The binder, an antibody Fv, covered a face of the acylphosphatase from Kipferlia bialata where a helix lies beside a beta sheet. The helix offered positively charged side chains, and the strands offered a tyrosine, a glutamate and a methionine. The structures described here were modelled, so every effect on binding is a prediction and none is a measurement.

Target sequence: MQAAAFRVTGRVQGVWMRKYTREAALKNGAKGYVENMPDGSVAGWAMCDAEGLSHFEAFLHEGSPGARVETVEMEPMTDTGILYILC

Starting design: VH: EVQLVESGGGLVQPKGSLKLSCAASGFTFSNYFMNWVRQAPGKGLEWVARILPKLFNYATYYADSVKDRFTISRDDSQSMLYLQMNNLKTEDTAMYYCVREEHPPGYNLDGRYLDYWGQGTLVTVSA VL: DIQMTQSTSSLSASLGDRVTISCRASQDIEYALNWYQQKPDGTVKVLIYYASELQSGVPSRFSGSGSGTDYSLTISNLEQEDIATYFCQQSESDLGTFGGGTKLEIK

Predicted starting complex, target first:
Amino acid sequence: MQAAAFRVTGRVQGVWMRKYTREAALKNGAKGYVENMPDGSVAGWAMCDAEGLSHFEAFLHEGSPGARVETVEMEPMTDTGILYILC
Amino acid sequence: EVQLVESGGGLVQPKGSLKLSCAASGFTFSNYFMNWVRQAPGKGLEWVARILPKLFNYATYYADSVKDRFTISRDDSQSMLYLQMNNLKTEDTAMYYCVREEHPPGYNLDGRYLDYWGQGTLVTVSA
Amino acid sequence: DIQMTQSTSSLSASLGDRVTISCRASQDIEYALNWYQQKPDGTVKVLIYYASELQSGVPSRFSGSGSGTDYSLTISNLEQEDIATYFCQQSESDLGTFGGGTKLEIK
């Protein structure tokens, strides 16, 4: 199991991005959280095996059908507080 | 045991200012999304402001009715939540609740609910 | 914004009764619907989240159901302590909106 925080920029709000992100997480067996940020980005975290996390990251680069993704940032979570949010 | 205790309410004139505090205990405050919800006398509930944990850069959200007048903030080292209220209006008269936000467990990435509520502190804005 | 309507503002029932409180959203909220209880002394707690999930410590006589735009809270075997106002709340938007509340009284 690996966990990563993510942040996605571009035209990613108002285009069903959270819904598609949830569906991508479910497809890959991921736990997580996704939030529409005030600066227009979409951010959150995901936890699953390495293969699932790689597929999830691939989705983030593509985005929902209506999205125009500009950047995807993924950072490993090893000693952060986000696992406390899960737990 | 989770506890949220609000303070700082009182009587204030229109265009005045007031700062509310909420002391949190019984949980790791720094990990939680925190909120203010208010209830005008004889009326329903209104979600006023929301602040995210450090991991999300302490991002904040405000209801349109309070935007640019209210500021939510937190002090994780003291487990305190704050609401600075400026340019108060009579419409701001309400009981103000400090509220903890929780998210459904597992693979469900959407949805949130307000699992623990304080007792509230009353703010009265009257000429 | 998503408007939440509780068409019944006040409801009277007898101890032991089964009571259903309705909530309607102005658009599909895909189960992002919570129920809260506010006691007469003003204390508030969550009963149900994600339409039907029972919060820990809440008696099993409370249940939630519904989908799309139409949701319900059911209280079976009504007890004196259930005198309260019940609010639904959608959690689909960034700051959720609450229904107007349904005040439950015991005859």

Binder residues carry H: for the heavy chain or L: for the light chain, and target residues have no prefix. Numbering runs sequentially along each chain. Each variant was made from, and compared with, the best design up to that point, called the parent sequence.

The first variant was H:Y107F/L:Y50E. H:Tyr107, in CDR-H3, lay against Leu26 and Gly29 to Lys31, while L:Tyr50, in CDR-L2, grazed Arg22. Following these edits, the binder was predicted to bind about as strongly as before, and the parent sequence stayed. H:Phe107 settled among Phe6, Ala25, Ala46 and Phe56, and H:Asn108 made backbone hydrogen bonds to Gly32 and Val34, while L:Glu50 found no lasting partner. The rearranged loop may simply have traded one fit for another.

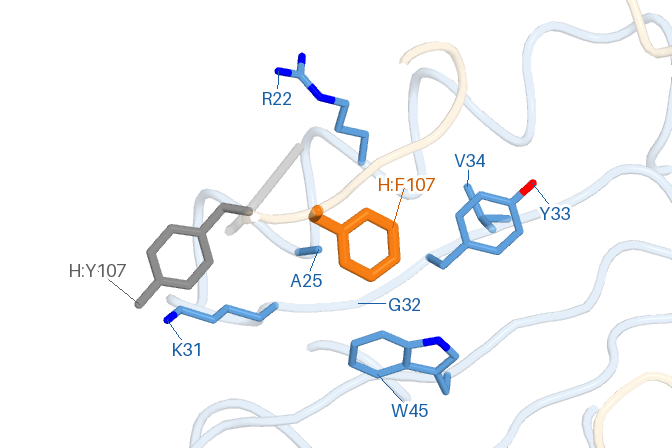
H:Y107F is shown with the old side chain in gray, the new one in orange, and target residues including Arg22, Ala25 and Tyr33 in blue. Dashes in these pictures mark polar contacts in a single prediction; the text counts only contacts that most of the models share.

H:L52H changed a CDR-H2 leucine that rested on Glu35 and Met37. Against the parent sequence, this variant was predicted to bind far more weakly, and it was dropped. It could not be placed reliably on the target, so its contacts are unknown. A flat, polar ring may be a poor substitute for leucine beside the methionine.

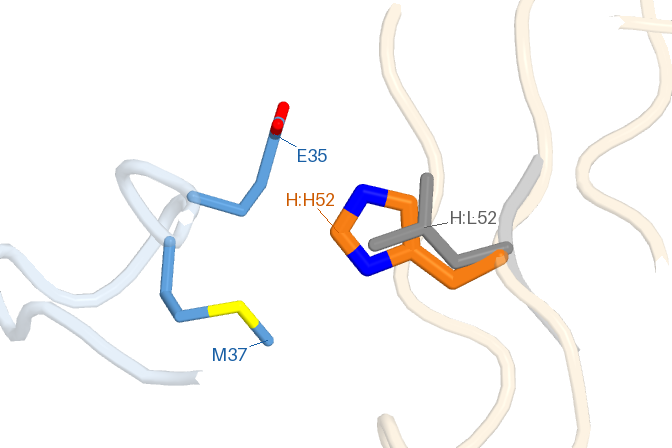
H:L52H is shown with Glu35 and Met37.

In H:L109W/L:E30D, the CDR-H3 leucine had sat between the helix (Thr21, Arg22, Ala25) and the strand from Gly32 to Val34, and the CDR-L1 glutamate had brushed Lys19. Owing to these edits, the complex was predicted to strengthen, and the variant became the parent sequence. H:Trp109 reached further, to Phe6, Ala46 and Phe56, and hydrogen-bonded to the backbone of Ala30 and Val34. L:Asp30 formed a salt bridge with Arg22. Filling the hydrophobic pocket and pairing the charges could both have helped, but neither edit was tested alone.

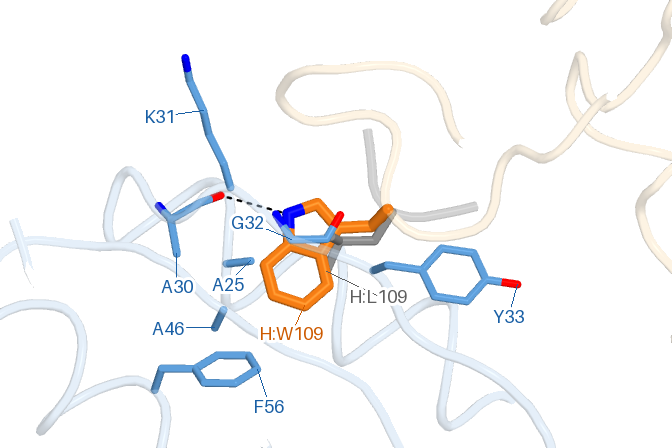
H:L109W is shown with Ala25, Ala30, Tyr33, Ala46 and Phe56.

H:Y32T replaced a CDR-H1 tyrosine that leaned on Tyr84. The result was likely a binder on par with the parent sequence, which was retained. The threonine had no persistent contact, suggesting that the aromatic pairing had contributed little.

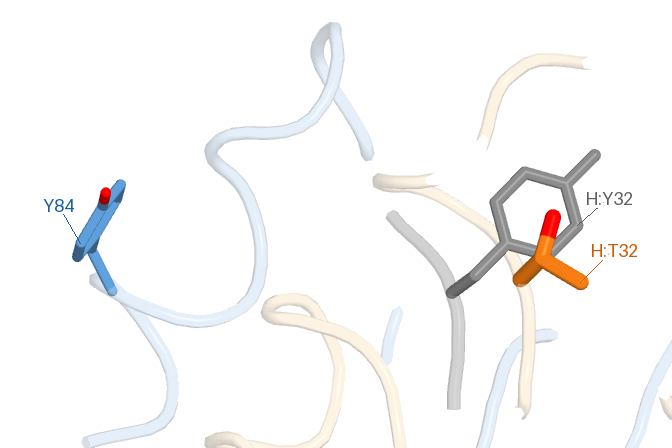
H:Y32T is shown with Tyr84.

Next came H:R50K/H:G106P. H:Arg50, in CDR-H2, made a hydrogen bond to Tyr33 and a salt bridge to Glu35, while H:Gly106, in CDR-H3, lightly touched Lys31 and Gly32. The predicted outcome was a large loss of affinity, and the variant was discarded. No dependable binding geometry emerged. Lysine keeps the charge but lacks arginine's reach and broad hydrogen-bonding head, and proline restricts the backbone, so either could have been responsible.

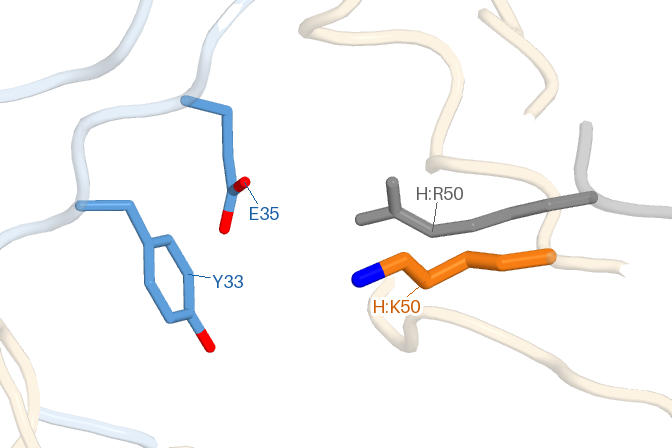
H:R50K is shown with Tyr33 and Glu35.

H:Y32L/H:L52Q altered the tyrosine on Tyr84 and the leucine then resting on Glu35. With these edits, the binder was expected to hold the target more weakly, and the parent sequence stood. H:Leu32 made no stable contact, while H:Gln52 hydrogen-bonded to Glu35 and lay on Met37. Since losing H:Tyr32 had been tolerated before, suspicion falls on the glutamine, whose hydrogen bond may not have repaid the cost of shielding a polar group from water.

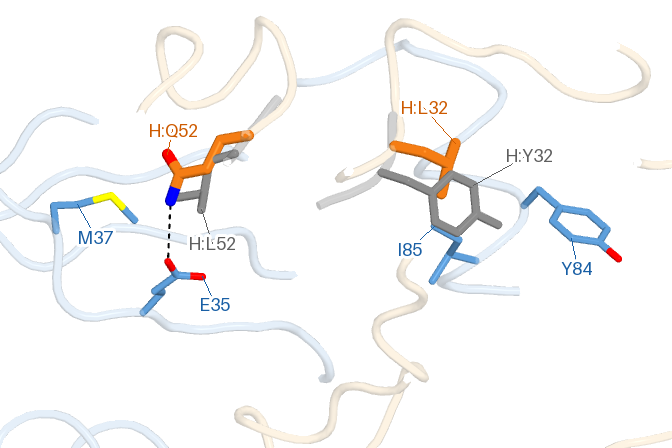
H:Y32L/H:L52Q is shown with Glu35, Met37, Tyr84 and Ile85.

H:A59I enlarged a CDR-H2 alanine that sat against Pro38. Compared with the parent sequence, the variant was modelled as the weaker binder and was set aside. The isoleucine touched Met37 and Asp39 as well as Pro38, and some contacts appeared elsewhere, but H:Phe33 and H:Arg50 both lost hold of Tyr33. The added bulk probably shifted the binder away from a better fit.

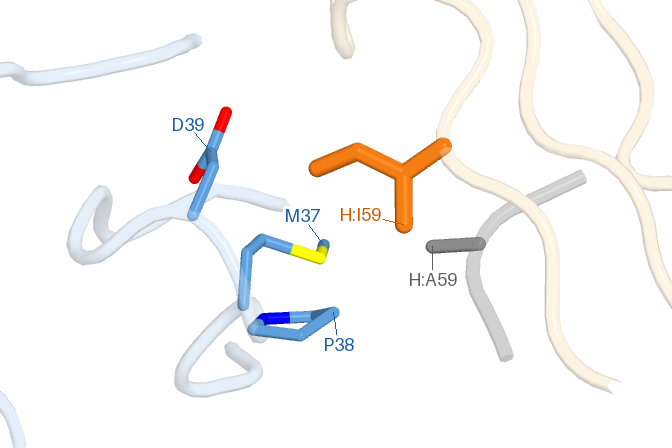
H:A59I is shown with Met37, Pro38 and Asp39.

H:L55F changed another CDR-H2 residue, a leucine lying on Trp45. Through this edit, the complex was predicted to grow stronger, and the phenylalanine was carried forward. Its ring spread across Ala5, Gly44, Trp45, Met77 and Ile82, and H:Gly106 gained a backbone hydrogen bond with Gly32. The ring seems to have covered this hydrophobic patch more fully than leucine could.

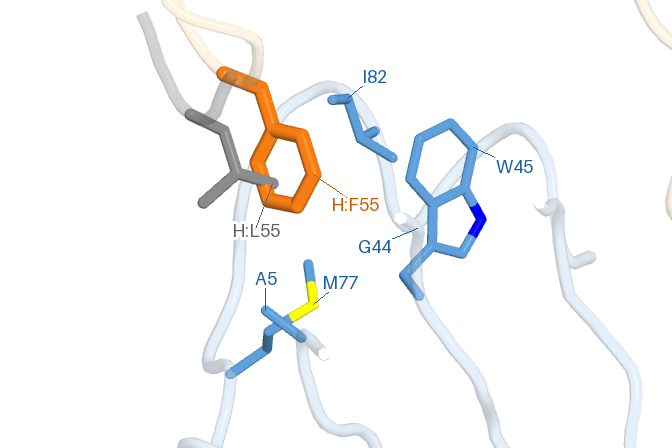
H:L55F is shown with Ala5, Gly44, Trp45, Met77 and Ile82.

L:D28A removed a CDR-L1 carboxylate that only skimmed Trp16. This likely made a poorer binder than the parent sequence, and the aspartate was kept. The alanine had no regular partner, and distant contacts vanished, including H:Phe55 with Ile82 and H:Tyr107 with Gly29. The local contacts do not explain the loss, though an acid may be useful near the target's basic helix.

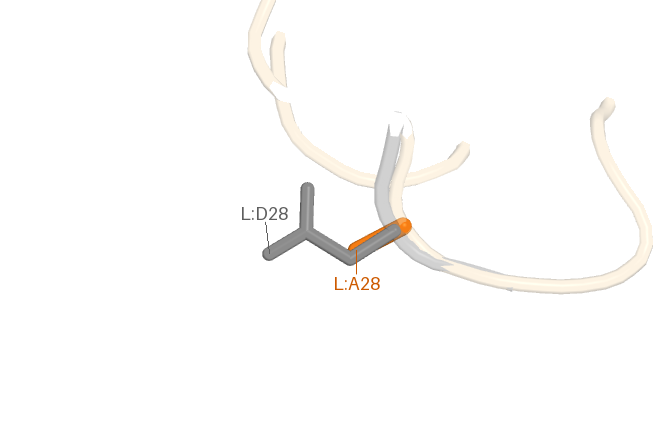
L:D28A is shown with the old binder laid onto the new pose and no target residue near enough to draw.

H:P53N replaced a CDR-H2 proline that had no consistent contact with the target. The predicted outcome was a gain of affinity, and this became the parent sequence. The asparagine only grazed Tyr84, and H:Lys54 came to rest on the same tyrosine, while contacts with Gly81, Ile82 and Trp45 were lost elsewhere. These changes hardly account for the gain; removing proline may have let the loop relax.

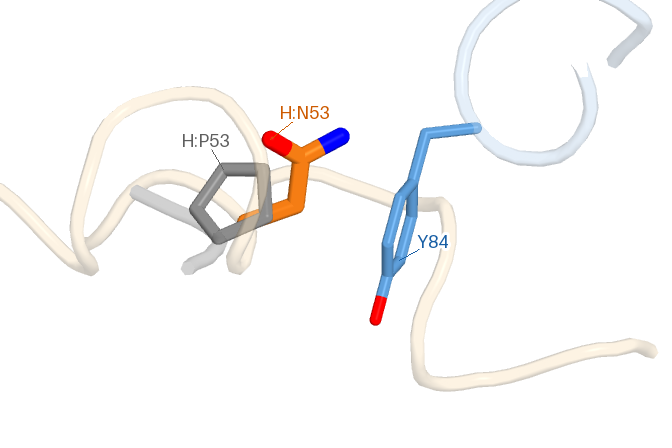
H:P53N is shown with Tyr84.

L:Y50N exchanged the tyrosine at the fringe of Arg22. After this edit, predicted binding was about the same, so the parent sequence was unchanged. The asparagine made no lasting contact, and the heavy chain gained touches on Leu26, Gly29 and Ile82 while losing one on Tyr84. The tyrosine apparently added little at this stage.

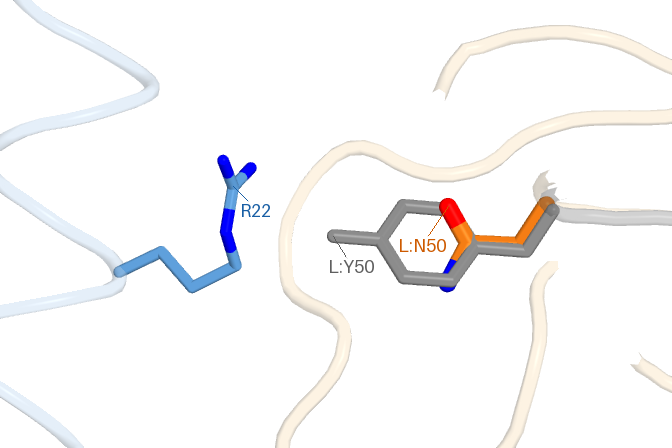
L:Y50N is shown with Arg22.

H:N53H/H:G111K changed the asparagine near Tyr84 and a CDR-H3 glycine that brushed Tyr33. Relative to the parent sequence, the variant was computed to bind more tightly, and both edits were adopted. H:His53 lay against Trp45, H:Phe56 regained that tryptophan, and H:Phe55 regained Ile82. H:Lys111 had no settled partner. Closer packing around Trp45 is a plausible cause, although an indirect effect of the lysine cannot be excluded.

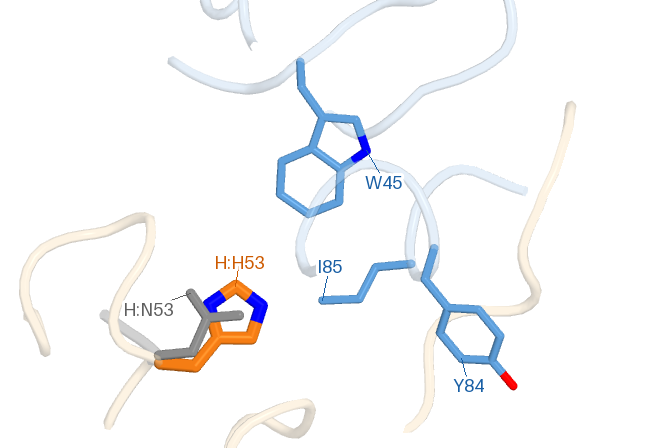
H:N53H is shown with Trp45, Tyr84 and Ile85.

In H:L52F/L:Y50H, the leucine had been resting on Met37, and the tyrosine by now hydrogen-bonded to Arg22. Owing to this pair, the complex was expected to weaken, and neither edit was kept. H:Phe52 still touched Met37, but L:His50 scarcely reached Arg22. H:Phe33 moved from Tyr33 to Glu35, and H:Glu101 came close to that same negative charge. Crowding by the larger ring, the lost hydrogen bond, or both may have been the cost.

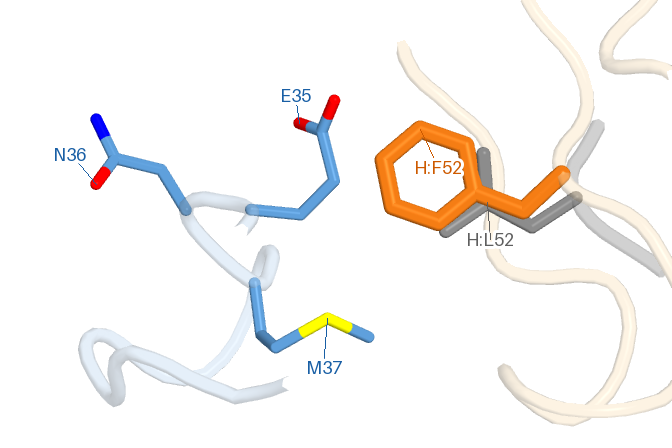
H:L52F is shown with Glu35, Asn36 and Met37.

H:F55L/H:D110Y changed the phenylalanine on the Trp45 patch and a CDR-H3 aspartate that touched Arg18 and formed a salt bridge with Arg22. The result was likely a much poorer binder, and the parent sequence remained. H:Leu55 kept Trp45 and Met77 and reached Ile85, but gave up Ala5, Gly44 and Ile82. H:Tyr110 lay along Arg18, Lys19 and Arg22 without offering a countercharge. Leucine had already compared poorly at H:55, and losing the salt bridge probably added to the damage.

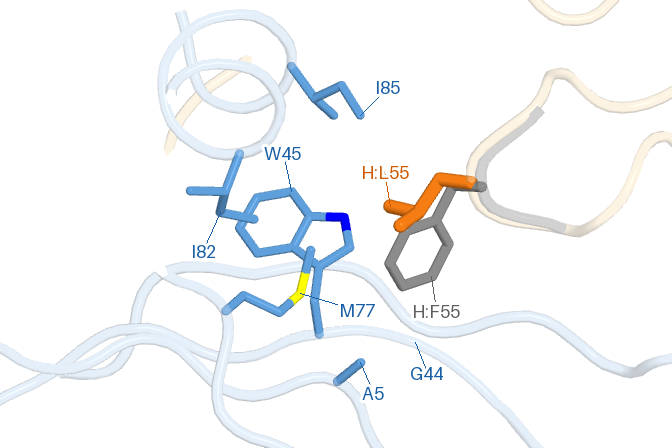
H:F55L is shown with Ala5, Gly44, Trp45, Met77, Ile82 and Ile85.

H:F55W/H:G106N altered the same phenylalanine along with the glycine whose backbone bonded to Gly32. The prediction was a large loss of affinity, and the variant was dropped. H:Trp55 no longer touched Gly44 or Ile82. H:Asn106 rested on Lys31 without the backbone bond, and H:Tyr107 left Leu26, Gly29 and Ala30. The indole may have been too large, or CDR-H3 may have needed glycine's flexibility.

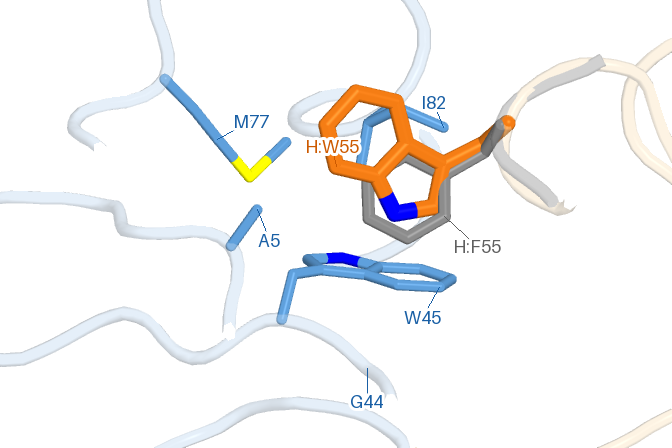
H:F55W is shown with Ala5, Gly44, Trp45, Met77 and Ile82.

H:D110N/L:Y50R replaced two partners of Arg22, the salt-bridging aspartate and the hydrogen-bonding tyrosine. Following these edits, predicted binding was weaker, and the parent sequence was retained. H:Asn110 only brushed Arg18 and Arg22, L:Arg50 put a positive charge beside Arg22, and the H:Gly106 backbone bond disappeared. Exchanging attraction for repulsion at the basic helix is the likely explanation.

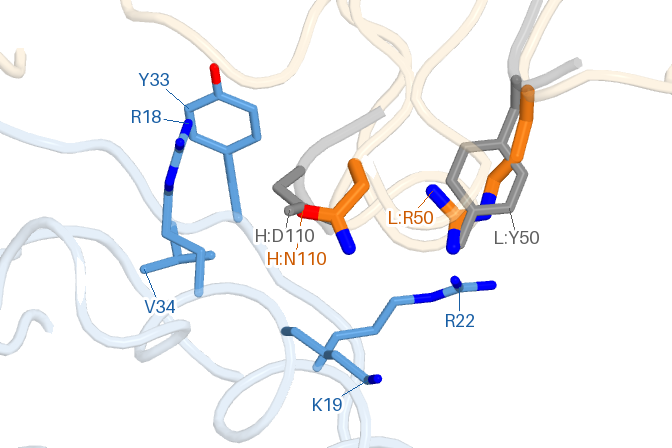
H:D110N/L:Y50R is shown with Arg18, Lys19, Arg22, Tyr33 and Val34.

H:F55N/H:G106S again changed the ring on the Trp45 patch and the glycine bonded to Gly32. Against the parent sequence, this variant was predicted to bind far more weakly, and it was not kept. H:Asn55 hydrogen-bonded to Asp79 and touched Ile82 but left the rest of the patch. H:Ser106 just grazed Lys31, and H:Tyr107 lost Gly29 and Ala30. Reduced hydrophobic cover and a disturbed CDR-H3 may both have contributed.

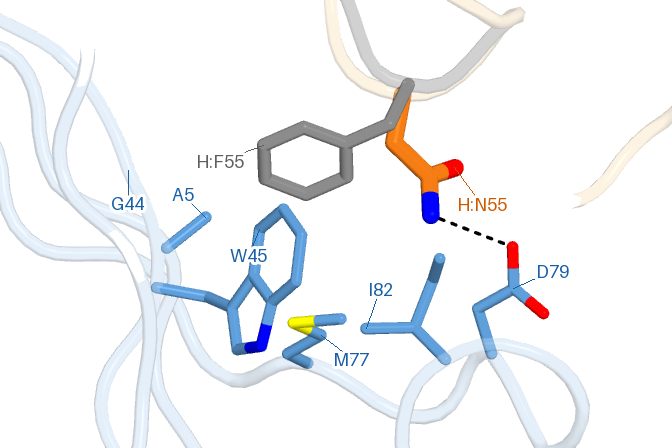
H:F55N is shown with Ala5, Gly44, Trp45, Met77, Asp79 and Ile82.

The best design overall carried H:P53H/H:L55F/H:L109W/H:G111K/L:E30D. It was predicted to bind far better than the starting design, with a confidently modelled interface.

Final design: VH: EVQLVESGGGLVQPKGSLKLSCAASGFTFSNYFMNWVRQAPGKGLEWVARILHKFFNYATYYADSVKDRFTISRDDSQSMLYLQMNNLKTEDTAMYYCVREEHPPGYNWDKRYLDYWGQGTLVTVSA VL: DIQMTQSTSSLSASLGDRVTISCRASQDIDYALNWYQQKPDGTVKVLIYYASELQSGVPSRFSGSGSGTDYSLTISNLEQEDIATYFCQQSESDLGTFGGGTKLEIK

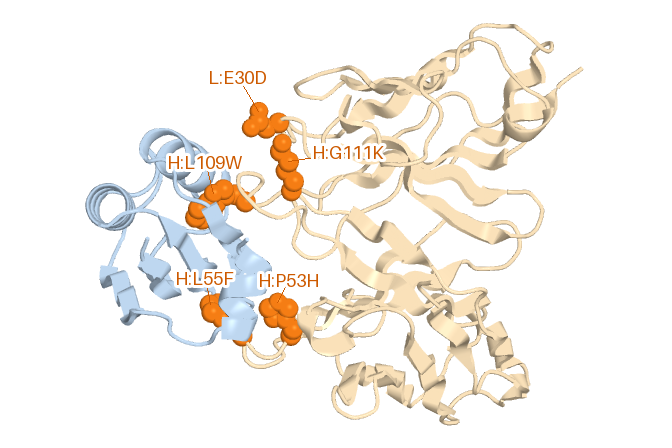
The whole final complex is shown with the target in pale blue, the binder in pale orange, and side chains that differ from the start as orange spheres.

For this target, the predictions favored aromatic side chains at two hydrophobic sites: tryptophan at H:109, in the pocket between helix and sheet, and phenylalanine at H:55, over Trp45, flanked by H:His53 and H:Phe56. They also favored acids facing the basic helix. In the final model, H:Asp110 paired with Arg22, L:Asp30 with Lys19 and L:Glu92 with Arg18, while L:Asp28 lay on Trp16. On the sheet, H:Arg50 and H:Arg112 met the charge of Glu35.

The predictions also favored keeping leucine at H:52, a small residue at H:59 and glycine at H:106, although that glycine was only ever changed alongside another residue. H:32 appeared more forgiving. The changes to avoid were extra bulk or polarity beside Met37 and Pro38, a poorer fit over Trp45, and lost negative or added positive charge near Arg22.